# Side-chain replacements in a minibinder for a cellobiose transporter IIA subunit

The surface covered by the binder was a largely helical face of the PTS cellobiose transporter subunit IIA from Bacillaceae. Methionine, leucine and isoleucine side chains lay among polar and charged groups on this face, and a loop bordered one end. An 89-residue minibinder met it mainly through its second and third helices.

Target sequence: MNVENFSMTIILHAGNAKNYLHEALQHARKAAFDQVEPKMKQASDELLAAHKIQTKFIQEDTKEGLTNLSVLLVHAQDHLMTVMSEKSLIEEMIEMYRNQNDLHEKVNRLVEECSTGKSS

Starting binder sequence: GMSIEELKARINRLLAQADAVVAGMERDEGRRPELAKEARPLFTELYDTMDQLLLKLLEETGDANLADRIADPYYFQAHRIYYRFIAAL

Computed backbone of the complex, before any changes:
């Protein structure tokens, strides 16, 4: 497997992870919280696959001296690290949506209680 | 095998070793081929050990998000050192 193949495979898995992360975030935005965890699991599986490809590249590079200074490889590593950081931020945003939904439900119950208690 | 704490300690040692070798490459252009030869097996062992940590965390916790949160800082540090290594070749 050459440097271009390793790089493109890392980019593919990182891109898939990013897509699943944003799908999870959209589910949280819509209060479909039961659908969040399966998507976060899919994102983590893709990141694990990307880590395994990176490790395989380093093993082959140590044996074969594959690395020229490659813009594509640098881009692939940056992509992976960016998605890892994005996952952390999306986890926090999902918690913000959970807290917002909980507050919304409390407000709705209070409004309903006031409306019921004021009925004449 | 190795415990999670033993894996973390090994990763921290390998990070320090790889960082020192790469810093040497950045400071001394004439020694880059020699230092690169020294660095390559350190990176192999480092990435193998980080993958072992991640897989052991997944197995023991059953929680991919927690496993990622614990392992990610090690991968970030390693990636930054490896990028400096490639740039200094």
């Amino acid at each position: 497997m050459n440097v271009e193949n390793f790089s493109m495979t890392i980019i593919l898995h990182a891109g898939n992870a990013k897509n699943y992360l944003h799908e999870a975030l959209q589910h949280a935005r819509k209060a479909a919280f039961d659908q969040v965890e399966p998507k976060m699991k899919q994102a983590s599986d893709e990141l694990l696959a990307a880590h395994k490809i990176q490790t395989k590249f380093i093993q082959e590079d140590t044996k074969e001296g594959l690395t020229n200074l490659s813009v594509l490889l640098v881009h692939a590593q940056d992509h992976l690290m960016t998605v890892m950081s994005e996952k952390s931020l999306i986890e926090e945003m999902i918690e913000m949506y959970r807290n917002q939904n909980d507050l919304h439900e409390k407000v709705n119950r209070l409004v309903e209680e006031c409306s019921t208690g004021k009925s004449s | 095998g190795m415990s999670i704490e033993e894996l973390k300690a090994r990763i921290n040692r390998l990070l320090a070793q790889a960082d020192a070798v790469v810093a040497g490459m950045e400071r001394d252009e004439g020694r880059r081929p020699e230092l690169a030869k020294e660095a390559r097996p350190l990176f192999t062992e480092l990435y193998d050990t980080m993958d072992q940590l991640l897989l052991k965390l997944l197995e023991e916790t059953g929680d991919a998000n927690l496993a990622d949160r614990i392992a990610d800082p090690y991968y970030f540090q390693a990636h930054r050192i490896y990028y400096r290594f490639i740039a200094a070749l």

All structures and effects on binding described here were predicted by computation, and none was measured in an experiment. Each variant carried one replacement in the binder and was compared with the working design, meaning the best design up to that point. A replacement was carried forward only where this is stated.

## The helical face and its borders

The replacement Leu54→Thr, in the binder's second helix, gave a predicted loss in binding relative to the starting design. Leucine had rested against target Leu48. Threonine is shorter, more polar and less favorable in a helix, so it may have covered that residue poorly, although the variant could not be placed on the target reliably enough to tell.

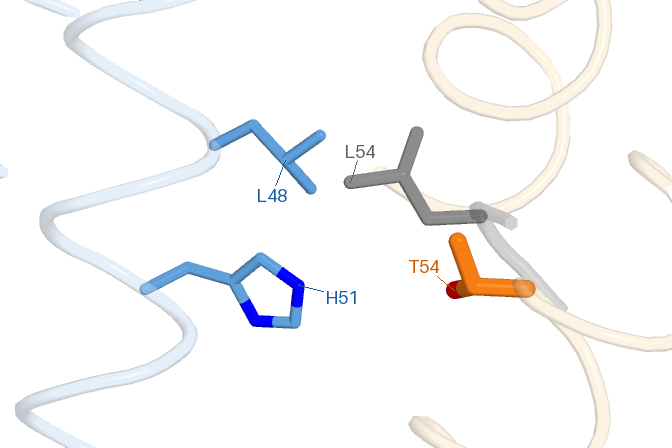
Binder Leu54→Thr beside target Leu48 and His51, with the old side chain in gray, the new one in orange and target residues in blue. Dashes in these pictures mark polar contacts in a single prediction; only those that persist from model to model count as bonds in the text.

Asn65→Ser, in the third helix, left predicted binding essentially unchanged. Asparagine had formed a hydrogen bond with target Lys87, whereas serine formed one with target Glu91. One small polar side chain apparently stood in for another by finding a different partner.

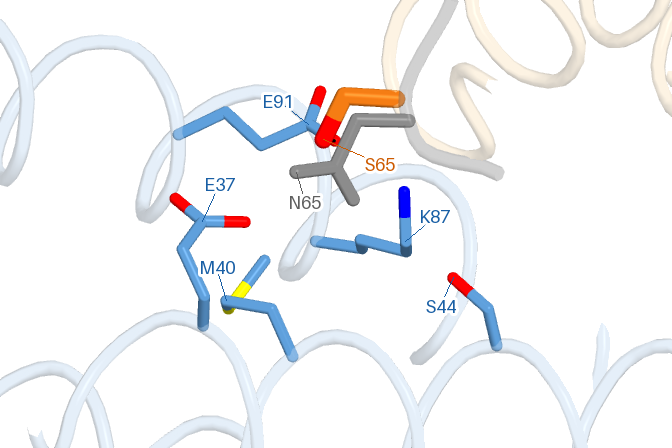
Binder Asn65→Ser with target Glu37, Met40, Ser44, Lys87 and Glu91.

A predicted loss followed Leu58→Phe in the second helix. The leucine had only grazed target Leu48, and no dependable model of the complex emerged with phenylalanine. A rigid aromatic ring may have crowded this margin of the interface or disturbed the binder's own packing, but the contacts did not establish a cause.

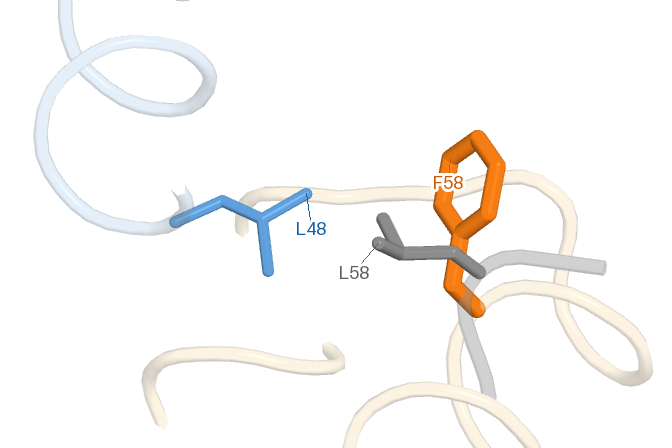
Binder Leu58→Phe next to target Leu48.

Tyr82→Leu, in the third helix, also produced a predicted loss. Tyrosine had lain against target Phe57, Ile58 and Gln77, spanning residues on either side of the target loop. The variant's arrangement was uncertain; leucine, though hydrophobic, probably lacked the reach and flat surface needed to cover the same area.

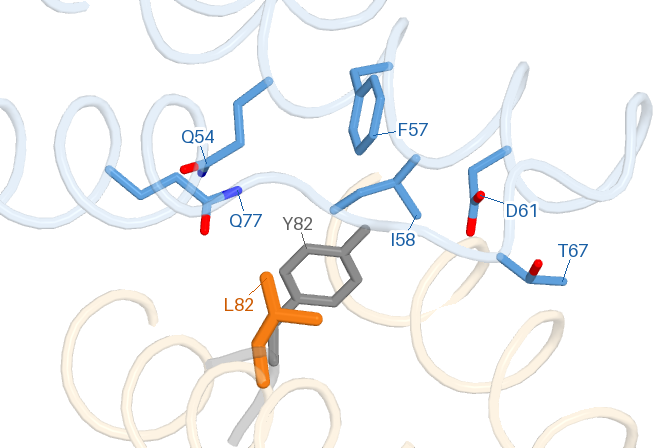
Binder Tyr82→Leu among target residues including Phe57, Ile58 and Gln77.

With Phe76→Glu, there was no appreciable predicted change. The ring on the third helix had packed against target Met81, Met84 and Ser85, while glutamate only brushed the two methionines. The contacts did not explain why this reduced packing was tolerated, but the result suggested that an aromatic ring was not essential here.

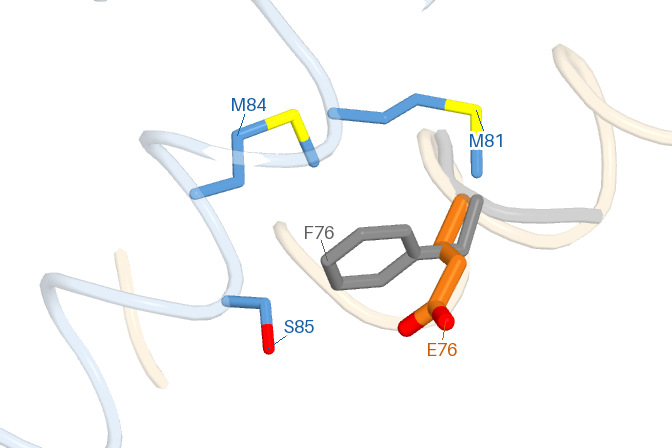
Binder Phe76→Glu facing target Met81, Met84 and Ser85.

Ile86→Ala, near the end of the third helix, brought a predicted gain and entered the working design. Isoleucine had touched Thr67 and Leu69 of the target loop, and alanine kept only the Leu69 contact. Elsewhere, binder Arg40 came against target Gly65, and binder His79 gained a hydrogen bond to target Asp78. Removing a branched side chain may have let the neighboring surfaces settle together, and alanine's preference for helices may also have contributed.

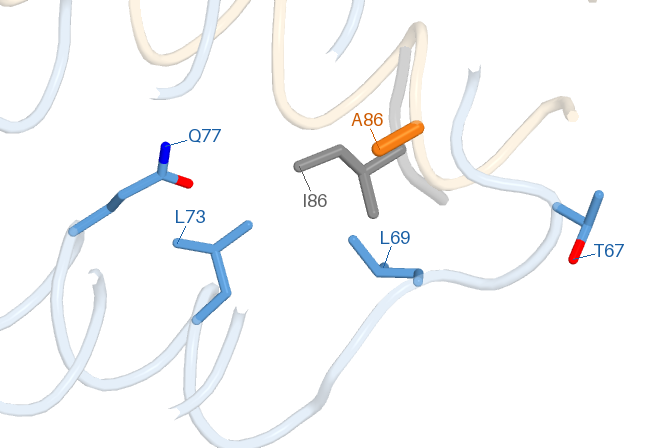
Binder Ile86→Ala near target Thr67, Leu69, Leu73 and Gln77.

## The third helix along the methionine-rich surface

In the design now carrying Ala86, Tyr75→Asn caused a large predicted loss. Tyrosine had packed against target His51 and Met84, both good partners for an aromatic ring. Asparagine is much smaller and more polar, and it presumably could not supply that packing. Its own contacts remained unknown because the complex was not modelled with confidence.

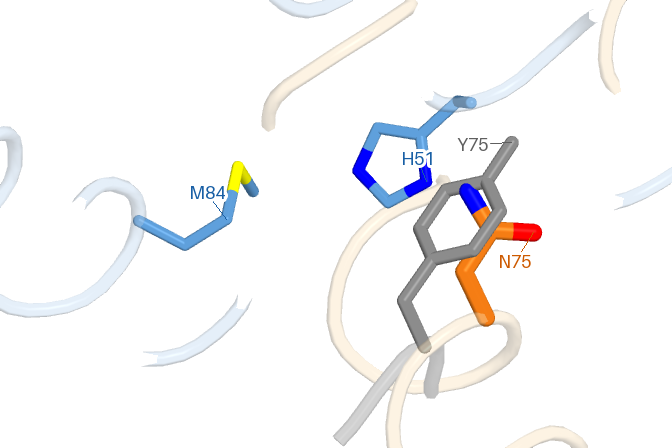
Binder Tyr75→Asn with target His51 and Met84.

The predicted loss from Phe76→Asp was likewise large. Phenylalanine had covered the patch around target Met81 and Met84, and the aspartate variant had no reliable placement. Since glutamate had been tolerated, albeit before Ala86 was introduced, neither negative charge nor removal of the ring was a sufficient explanation. Aspartate holds its charge closer to the backbone, offers less nonpolar surface and favors helices less, any of which could have mattered.

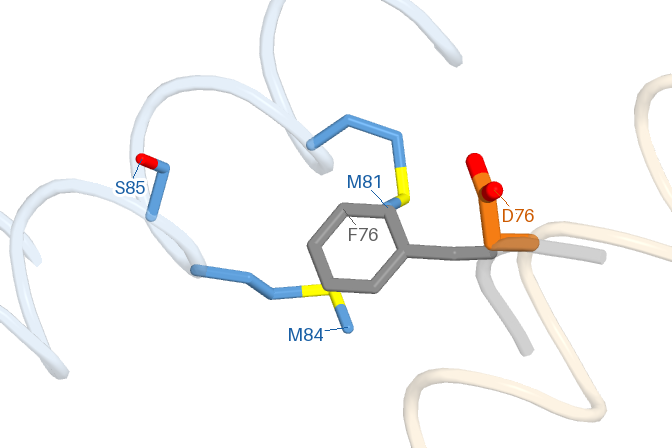
Binder Phe76→Asp facing target Met81, Met84 and Ser85.

Ala64→Asp, early in the third helix, resulted in a large predicted loss. Alanine had made only glancing contact with target Lys41 and Ser44, and no trustworthy arrangement was obtained for the variant. A carboxylate may have been hard to accommodate in this space, particularly with target Asp45 nearby. Light contact alone therefore did not mark a position as free to vary.

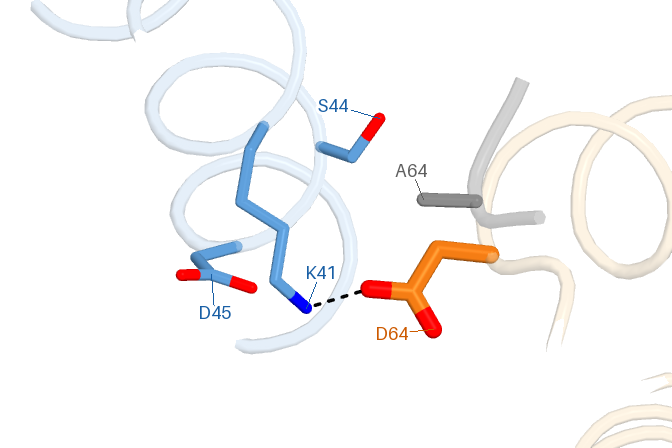
Binder Ala64→Asp near target Lys41, Ser44 and Asp45.

His79→Met was predicted to be about neutral. Methionine preserved the histidine's packing against target Gln77 and Met81 but gave up its hydrogen bond to target Asp78. Binder Tyr83 meanwhile acquired a hydrogen bond to that aspartate and a contact with target Gln77, while binder Phe76 lost touch with target Ser85. The tyrosine may have compensated by taking over the polar role of the histidine.

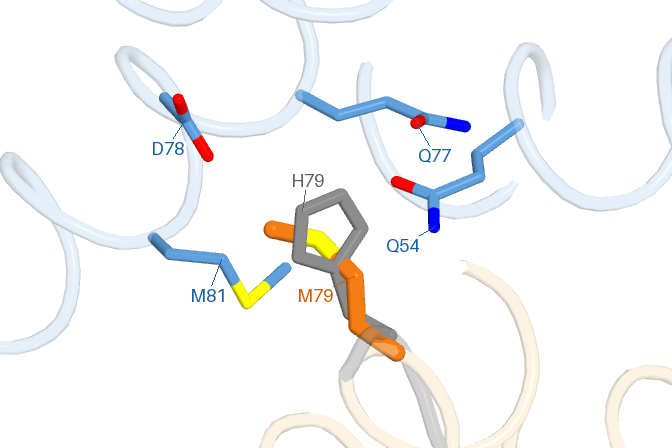
Binder His79→Met with target Gln54, Gln77, Asp78 and Met81.

## The target loop and its flanking helices

Arg40→Gln, in the second helix, led to a predicted loss. Arginine had formed a salt bridge with target Asp61, made hydrogen bonds to the backbone of target Asp61 and Leu66, and packed against target Thr62 and Gly65. Its own backbone had also bonded to that threonine. Glutamine retained only a faint contact with target Thr62, suggesting that the shorter, neutral amide found no useful partner.

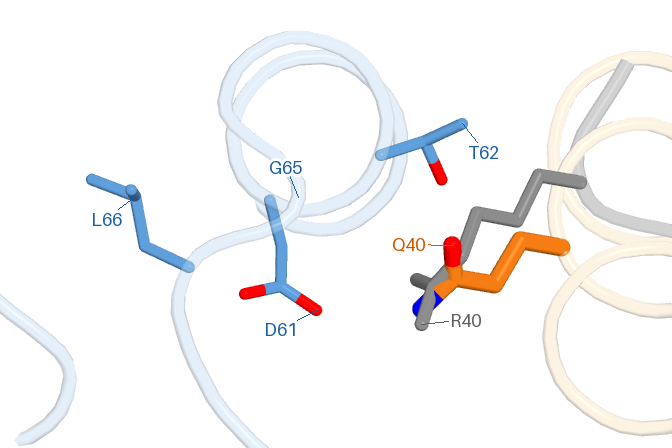
Binder Arg40→Gln beside target Asp61, Thr62, Gly65 and Leu66.

One helical turn away, Thr44→Ala yielded a predicted gain and joined Ala86 in the working design. The threonine's hydrogen bond to target Thr62 gave way to packing between alanine and target Gln59, and binder Asp48 lost its hydrogen bond to that glutamine. Exposed hydrogen bonds compete with water and often contribute little, so a compact, helix-favoring residue may have been worth more than the bonds it displaced.

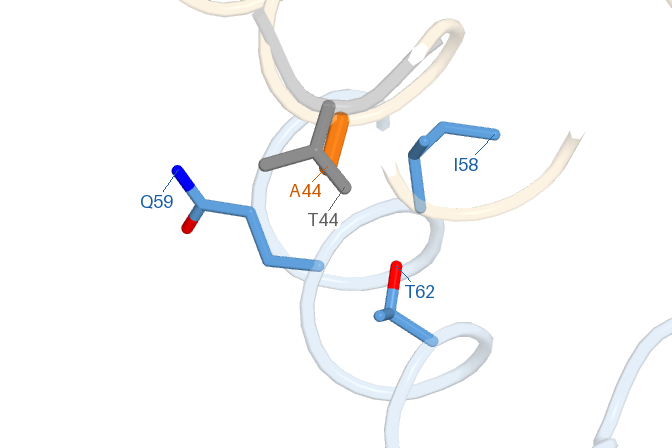
Binder Thr44→Ala opposite target Ile58, Gln59 and Thr62.

Against this updated design, Arg40→Asn registered a predicted loss. Asparagine kept the backbone hydrogen bond and packing with target Thr62 and bonded to the backbone of target Leu66, but the salt bridge to target Asp61 disappeared. As with glutamine, a neutral amide seemed a poor substitute for arginine at this site, even when it found a partner.

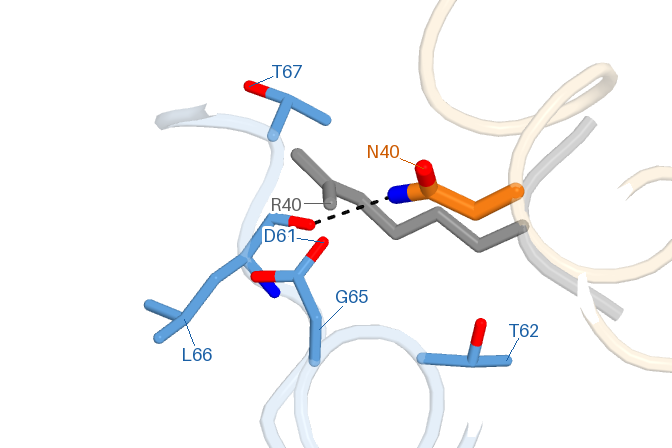
Binder Arg40→Asn beside target Asp61, Thr62, Gly65, Leu66 and Thr67.

Tyr83→Lys, in the third helix, gave a large predicted gain and was carried forward with both alanines. Tyrosine had packed against target Val74; lysine maintained that contact and added a salt bridge to target Asp78. Its structure plausibly suited both neighbors, with the methylene chain lying against the valine and the terminal amino group pairing with the carboxylate.

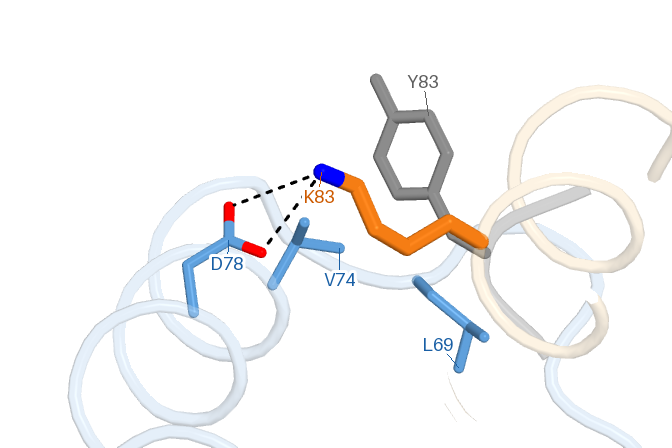
Binder Tyr83→Lys with target Leu69, Val74 and Asp78.

Neither a predicted gain nor a loss came from Arg40→Gly. The arginine's salt bridge to target Asp61 and its loop contacts vanished, and glycine made only a backbone hydrogen bond to target Thr62. Binder Phe85 shifted from target Leu69 to Leu66, and binder Leu89 parted from target Thr67. The missing salt bridge thus could not readily explain the earlier losses by itself. Glycine may have allowed a loop adjustment that the amides did not, or Lys83 may have made the design less dependent on this position.

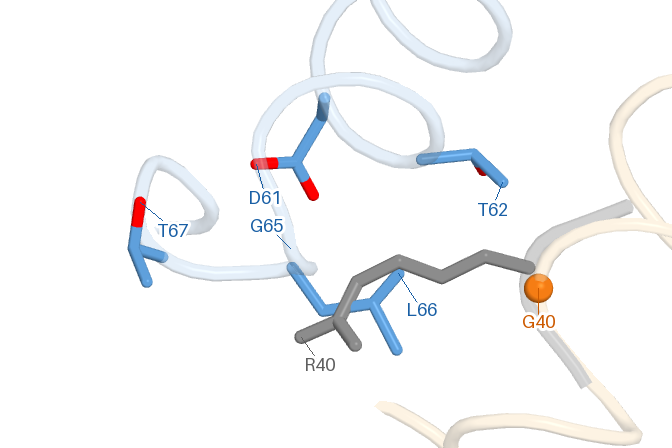
Binder Arg40→Gly beside target Asp61, Thr62, Gly65, Leu66 and Thr67.

At the binder's C-terminus, Leu89→Ile made little difference to predicted binding. Leucine had contacted target Thr67 and Leu69, and isoleucine reached target Asn68 as well. However, packing was lost between binder Lys83 and target Val74 and between binder Phe85 and target Leu69, while binder Asp68 no longer lay near the like charge of target Glu91. These small shifts appeared to balance.

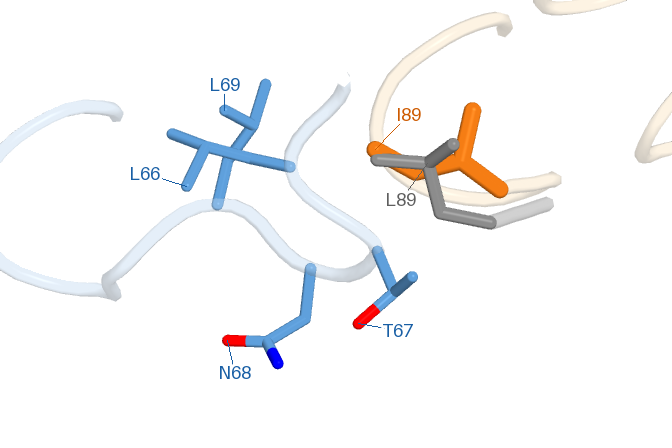
Binder Leu89→Ile along target Leu66, Thr67, Asn68 and Leu69.

## Nonpolar contacts of the third helix

Predicted binding held steady with Asp72→Phe. Aspartate had lain against target Met84, and the ring extended this contact to target Leu47. Among other adjustments, binder Asn65 and Asp68 gained hydrogen bonds to target Glu37 and Ser44, respectively, and binder Lys83 packed against target Asp78 instead of Val74. Why the added contacts brought no net benefit was not evident.

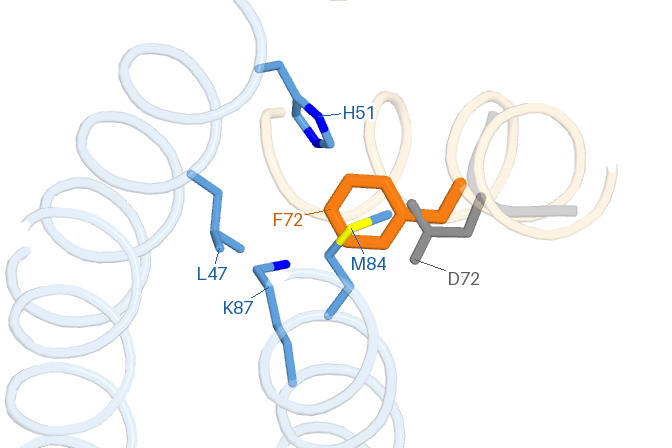
Binder Asp72→Phe with target Leu47, His51, Met84 and Lys87.

Ala86→Ile, which restored the starting residue, incurred a predicted loss. Both side chains touched target Leu69, but with isoleucine, binder Arg40, His79 and Tyr82 lost their packing against target Gly65, Asp78 and Leu69, respectively. This agreed with the earlier comparison at this position and supported the inference that extra bulk held neighboring parts of the binder away from the target.

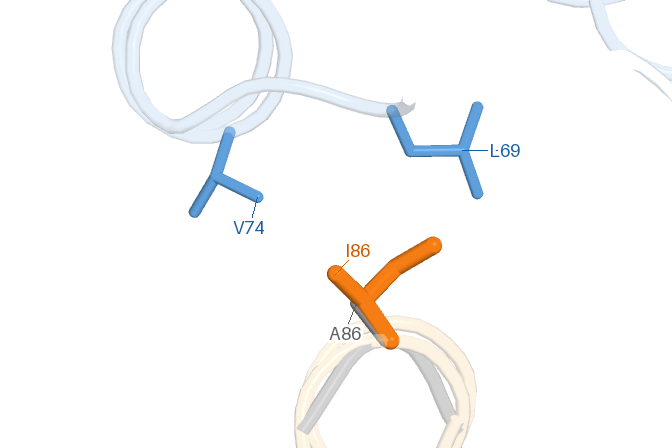
Binder Ala86→Ile near target Leu69 and Val74.

## The interface as a whole

The best design overall combined Thr44→Ala, Tyr83→Lys and Ile86→Ala. It showed a large predicted gain over the starting design, and its interface was modelled with confidence.

Final binder sequence: GMSIEELKARINRLLAQADAVVAGMERDEGRRPELAKEARPLFAELYDTMDQLLLKLLEETGDANLADRIADPYYFQAHRIYKRFAAAL

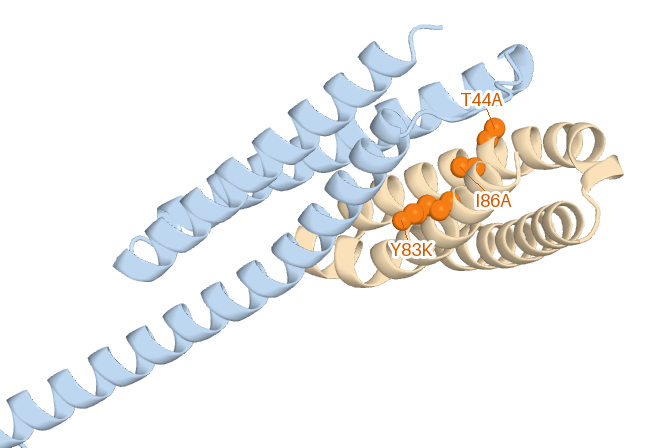
The whole final complex, with the target in pale blue, the binder in pale orange and the side chains that differ from the start as orange spheres.

The predictions favored aromatic side chains at binder position 75, against target His51 and Met84, and at position 82, against target Ile58, Leu69 and Gln77. They also favored lysine at binder position 83, where it could reach both target Val74 and Asp78, and alanine at binder positions 44 and 86, facing target Gln59 and Leu69. Leucine was preferred to the alternatives tried at binder positions 54 and 58. Binder Tyr47 and Asp51 contributed contacts around target Thr55 but were never varied.

At binder position 40, arginine was preferred to glutamine and asparagine, although glycine matched it once Lys83 was present. Binder positions 65, 72, 79 and 89 each accepted an alternative without predicted benefit, and position 76 accepted glutamate in place of phenylalanine. The predictions argued most strongly against aspartate at binder position 64 or 76 and asparagine at position 75, and they also disfavored the β-branched residues tried at positions 44, 54 and 86.